Engineer: The binder covers a helical patch and an adjoining loop on a response regulator from Eubacteriales, a surface mixing hydrophobic and acidic side chains.

The target sequence is: MVQLPFLIFADMKQAESQEDDVSIEGMRILLAEDNELNMEIAEFLLTNVGAEITKASNGKEAVEAFEKSGVGEINVILMDIMMPVMDGLEATREIRTMNRSDASAVAIIAMTANAFAEDKSKALKAGMDEYLTKPLESEKLIRALSRYKYN

The starting 70-residue minibinder is: SNISEAELREVAFEIFEELLREHGKEPDPENRAKFEEAFRYVRHYHRQGSLTDSAAFELFRRLMRRLLSQ

Analyst: All structures and outcomes here are computed predictions, untested by experiment. Each mutant is compared with the parent sequence, the best binder so far.

Engineer: Binder R62 rests against target E40 and F44. Is R62→E tolerated without loss of affinity?

Analyst: No, predicted affinity drops sharply. The glutamate loses target F44 and sits close to target E40, so like charges probably repel.

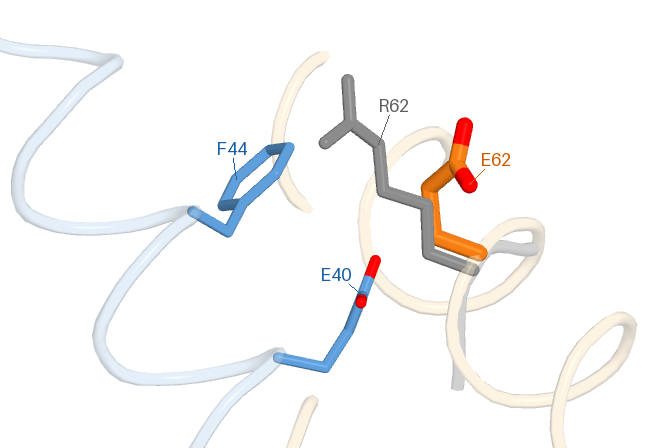
R62→E, with the old side chain gray, the new one orange, and target E40 and F44 blue. Only one of the repeated predictions is pictured each time, with dashes for its possible hydrogen bonds; the text goes by what most predictions agree on, which may be fewer bonds.

Engineer: Binder Y45 contacts target I41 and L45 and hydrogen-bonds to the target's L136 backbone. Does Y45→I/R62→K improve recognition?

Analyst: No, modelled recognition worsens. Lysine keeps the arginine's contacts, while isoleucine loses the hydrogen bond and most packing, making it the likelier cause.

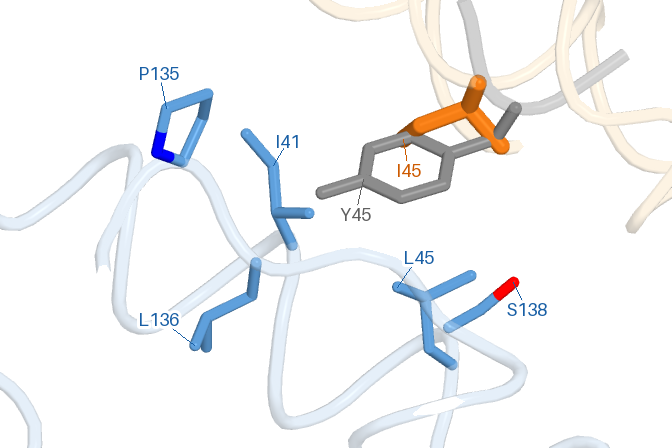
Y45→I with target I41, L45, P135, L136 and S138.

Engineer: Binder H44 grazes target L136 and E137, and binder L59 meets target F44. Is H44→K/L59→A likely to strengthen binding?

Analyst: No, it is expected to weaken it. Lysine skims target P135 and alanine still meets target F44, but the binder shifts, gaining some contacts and losing others. Neither substitution can be blamed alone.

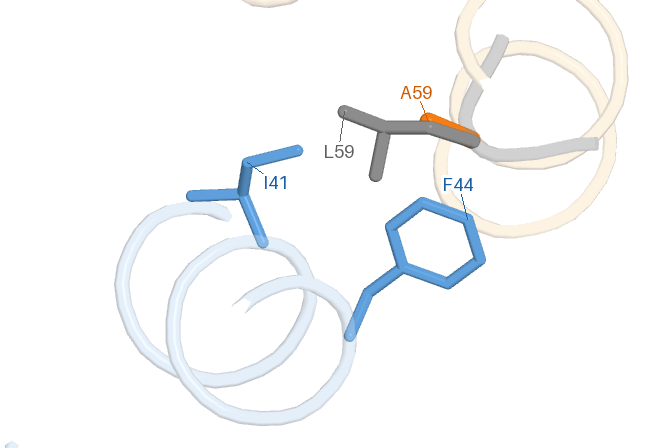
L59→A with target I41 and F44.

Engineer: Binder E58 lies against target F44. Binder R66 contacts target E36 and L37 and forms salt bridges with target E36 and E40. Will E58→F/R66→M bind worse?

Analyst: Yes, far worse in the prediction. Phenylalanine adds target L4, while methionine keeps the packing without the bridges. Binder R62 also leaves target E40, so several changes could contribute.

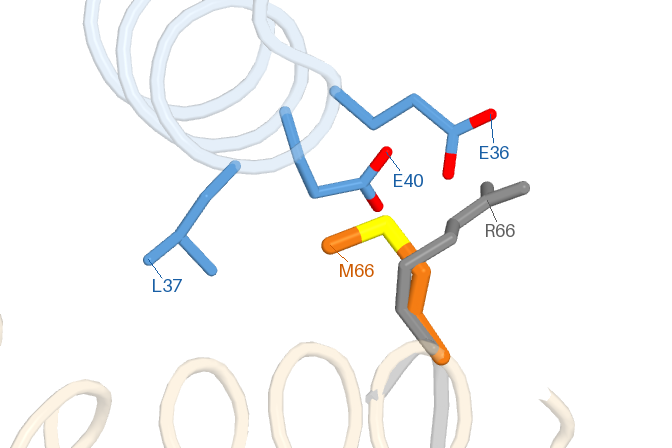
R66→M with target E36, L37 and E40, the old binder overlaid on the new pose.

Engineer: Binder A55, in helix 3, touches target F44. Would A55→Q disrupt binding?

Analyst: No, it enhances predicted binding and enters the parent sequence. Glutamine touches the same residue, so the contacts offer no clear explanation.

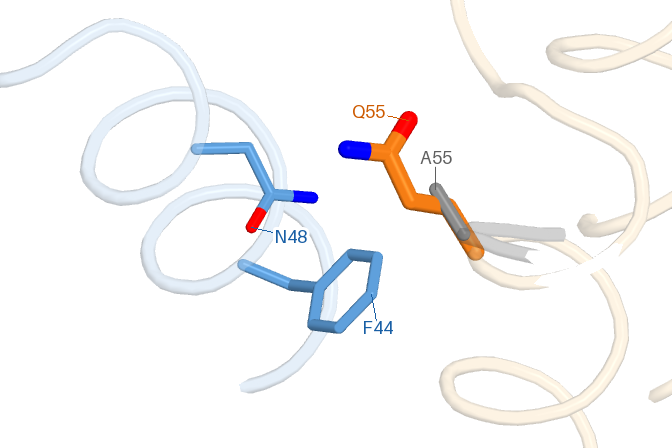
A55→Q with target F44 and N48.

Engineer: Binder Y41, in helix 2, leans on target I41. Does Y41→A loosen the binder's hold?

Analyst: No, the computed hold is about the same, and the parent sequence stays. Alanine hardly reaches target I41, suggesting that the tyrosine's packing is dispensable.

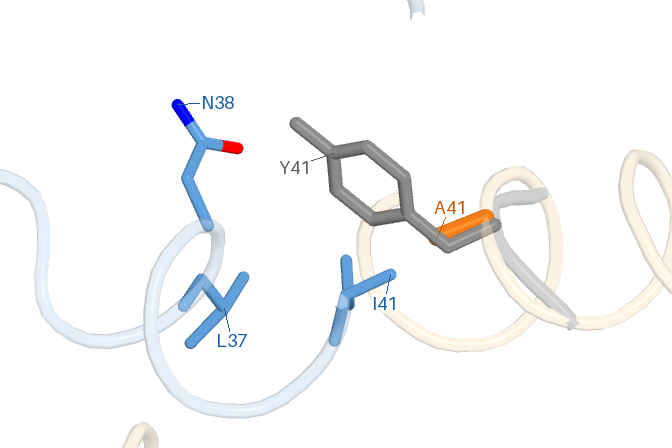
Y41→A with target L37, N38 and I41.

Engineer: Binder L63 sits against target E40 and I41, a turn from binder R66, which bridges to target E40. Is L63→R/R66→K tolerated?

Analyst: No, much of the predicted affinity is lost. The new arginine pairs with target E40, but lysine finds no steady partner. The binder moves and its Y45 loses the backbone hydrogen bond. Charge may be a poor replacement for leucine's hydrophobic packing.

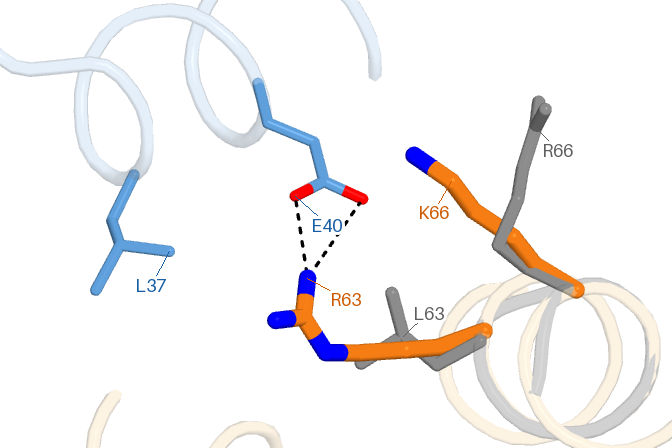
L63→R/R66→K with target L37 and E40, the old binder overlaid on the new pose.

Engineer: Binder Y41 contacts target I41, while binder H44 only brushes target L136. Does Y41→H/H44→F confer improved recognition?

Analyst: Yes, modelled recognition improves, and both join the parent sequence. Histidine keeps target I41, and phenylalanine settles on target P135. An aromatic ring against proline plausibly helps, though neither substitution is tried alone.

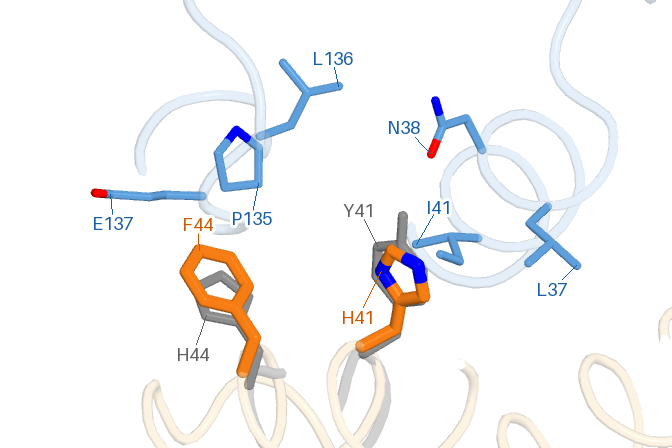
Y41→H/H44→F with target L37, N38, I41 and P135 to E137.

Engineer: Binder F44 now covers target P135, and binder L67 meets target L37. Is F44→Y/L67→P likely to strengthen binding?

Analyst: No, it is predicted to weaken it greatly. Tyrosine keeps target P135, but binder positions 66 and 67 both lose target L37. Proline may distort the end of helix 3.

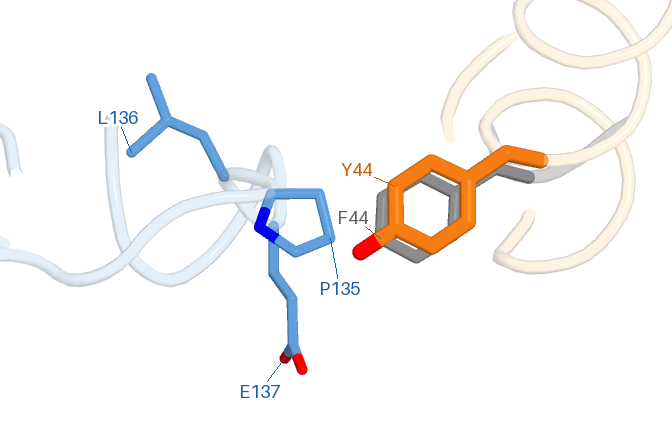
F44→Y with target P135, L136 and E137.

Engineer: Binder L63 is tucked against target E40 and I41. Is the L63→W mutant going to bind worse?

Analyst: Yes, predicted binding is far worse. No reliable bound arrangement emerges, so the new contacts are unknown. Tryptophan may simply be too bulky.

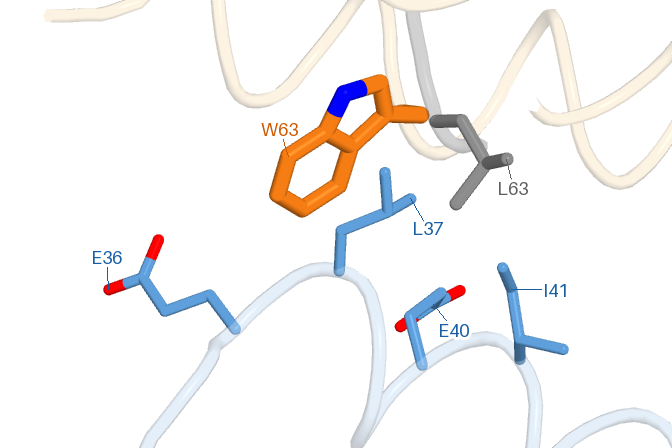
L63→W with target E36, L37, E40 and I41.

Engineer: Would F44→L/L67→K, at the binder's contacts with target P135 and L37 respectively, disrupt binding?

Analyst: Yes, computed binding is severely disrupted. Leucine scarcely reaches target P135. Lysine still meets target L37, but binder R66 no longer does. Poorer hydrophobic packing at both sites may be responsible.

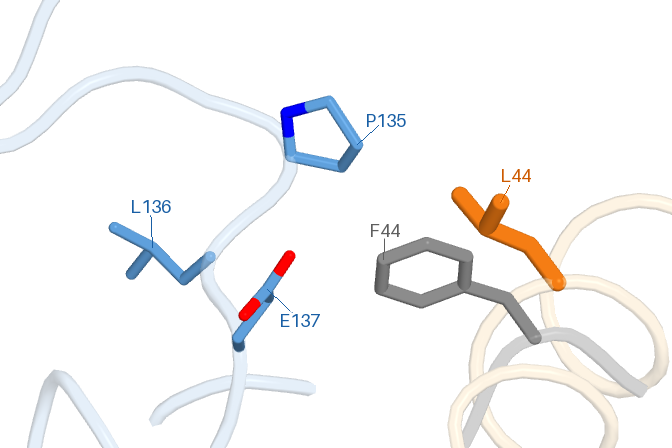
F44→L with target P135, L136 and E137.

Engineer: In the binder's loop, S50 hydrogen-bonds to target S138, and binder L51 touches target F44. Does S50→Q/L51→W reduce the hold?

Analyst: Yes, the modelled hold is reduced. Glutamine bonds to target E139 instead, and tryptophan spans target F44 and L45. These contacts do not readily explain the loss.

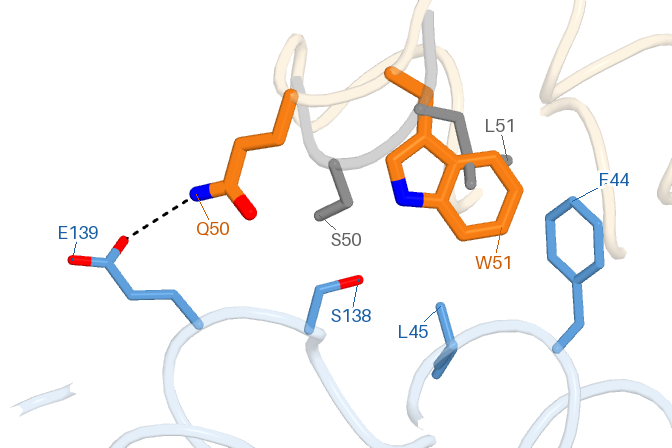
S50→Q/L51→W with target F44, L45, S138 and E139.

Engineer: Binder R62 contacts target E40 and F44, while binder R66 bridges to target E36 and E40. Is R62→A/R66→Y tolerated without loss of affinity?

Analyst: No, predicted affinity falls steeply. Tyrosine retains packing and hydrogen-bonds to target E36, without salt bridges. Alanine loses target F44 and nearly loses target E40, which probably matters, given the result for R62→E.

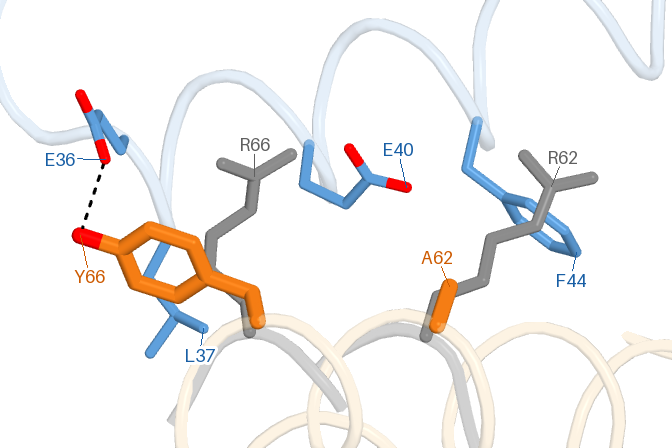
R62→A/R66→Y with target E36, L37, E40 and F44.

Engineer: Binder E10, in helix 1, has no lasting target contact, while binder R66 has those bridges and touches target L37. Does E10→R/R66→I improve recognition?

Analyst: Yes, predicted recognition improves, and the parent sequence takes both. Binder R10 has no steady partner either, while isoleucine fits against target E36, L37 and E40. Packing may compensate for the bridges, though R10 could contribute indirectly, perhaps through overall charge.

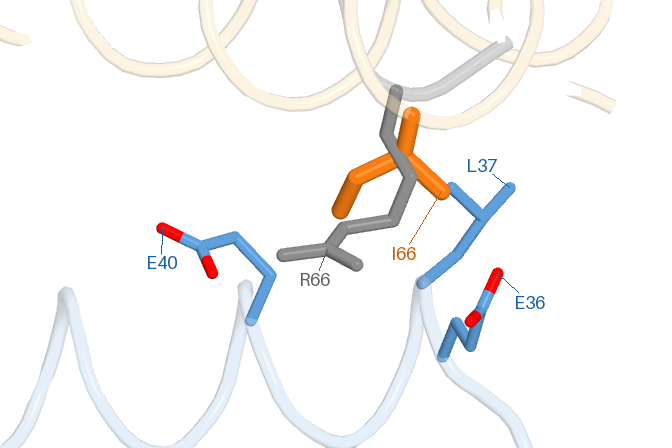
R66→I with target E36, L37 and E40.

Engineer: Binder Y45 engages target I41, L45 and L136, and binder L59 contacts target I41 and F44. Is Y45→H/L59→F likely to strengthen binding?

Analyst: No, much weaker binding is expected. Neither new residue keeps a stable contact, the binder shifts, and its F44, Q55 and I66 each lose a partner. The original pair probably helps seat both helices.

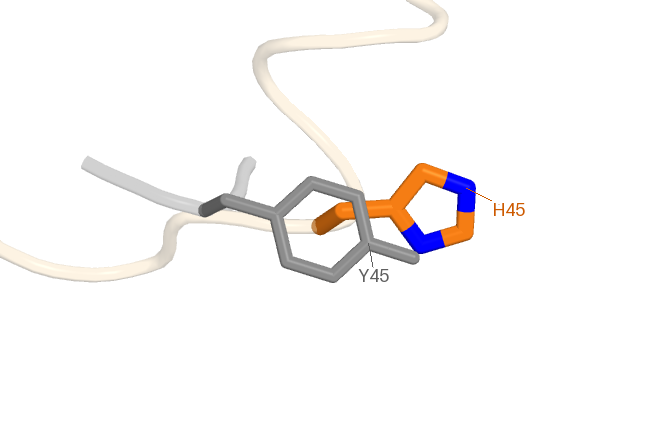
Y45→H, with the old binder overlaid on the new pose and no target residue near enough to draw.

Engineer: Binder Q48 touches target E137 and hydrogen-bonds to target S138. Is Q48→R going to bind worse?

Analyst: No, about equally in the prediction, so the parent sequence stays. Arginine makes no persistent contact, suggesting that those hydrogen bonds add little net benefit.

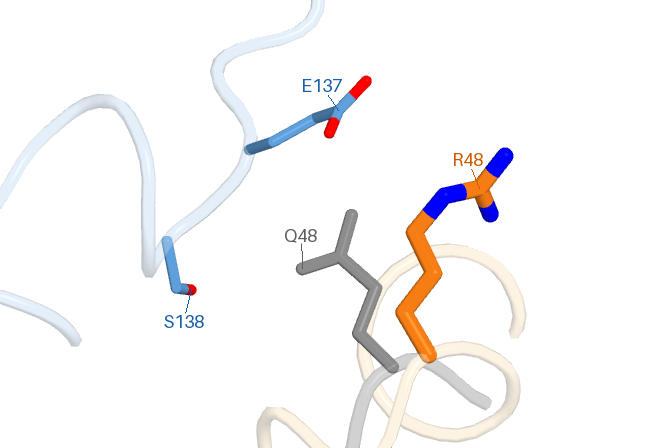
Q48→R with target E137 and S138.

Engineer: Binder E37 rests on target L37. Would E37→I disrupt binding?

Analyst: No, modelled binding looks undisturbed, and the parent sequence keeps its glutamate. Isoleucine only grazes target L37, so this contact seems secondary.

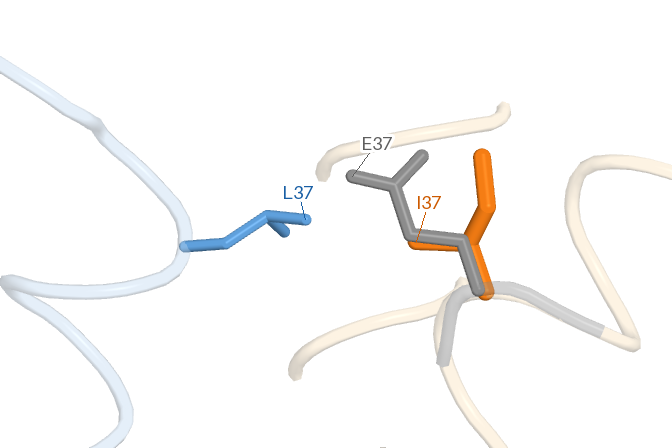
E37→I with target L37.

Engineer: Which design is best overall?

Analyst: The one carrying E10→R/Y41→H/H44→F/A55→Q/R66→I. It is predicted to bind far better than the start, with a confidently modelled interface.

Its sequence is: SNISEAELRRVAFEIFEELLREHGKEPDPENRAKFEEAFRHVRFYHRQGSLTDSQAFELFRRLMRILLSQ

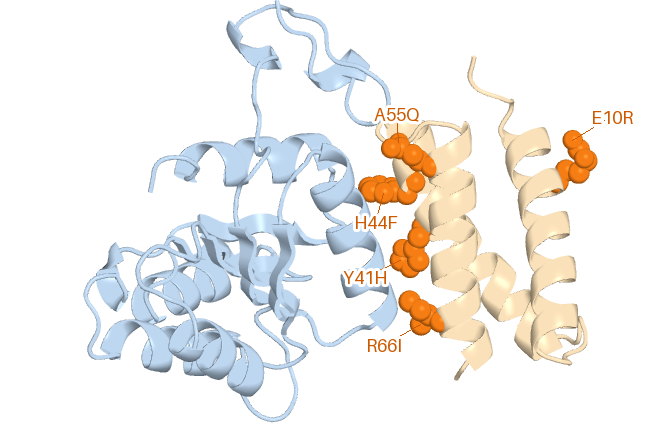
The final complex, with the target pale blue, the binder pale orange, and side chains that differ from the start as orange spheres.

Engineer: What does this target want from a binder?

Analyst: The predictions favor hydrophobic coverage of target L37, I41, F44 and L45. The binder supplies it through leucines at 51, 59, 63 and 67 and through Y45, which also hydrogen-bonds to the target's loop backbone. They favor binder R62 beside acidic target E40, and binder Q55 against target F44. Binder F44 on target P135 and binder I66 on target E36, L37 and E40 also look favorable, though each comes with a second substitution. Binder positions 37, 41 and 48 appear more forgiving.

In the binder, the predictions argue most directly against negative charge at 62 and great bulk at 63. Paired substitutions also suggest avoiding charge at 63 or 67, proline in helix 3, larger loop residues at 50 and 51, and replacement of Y45 or L59.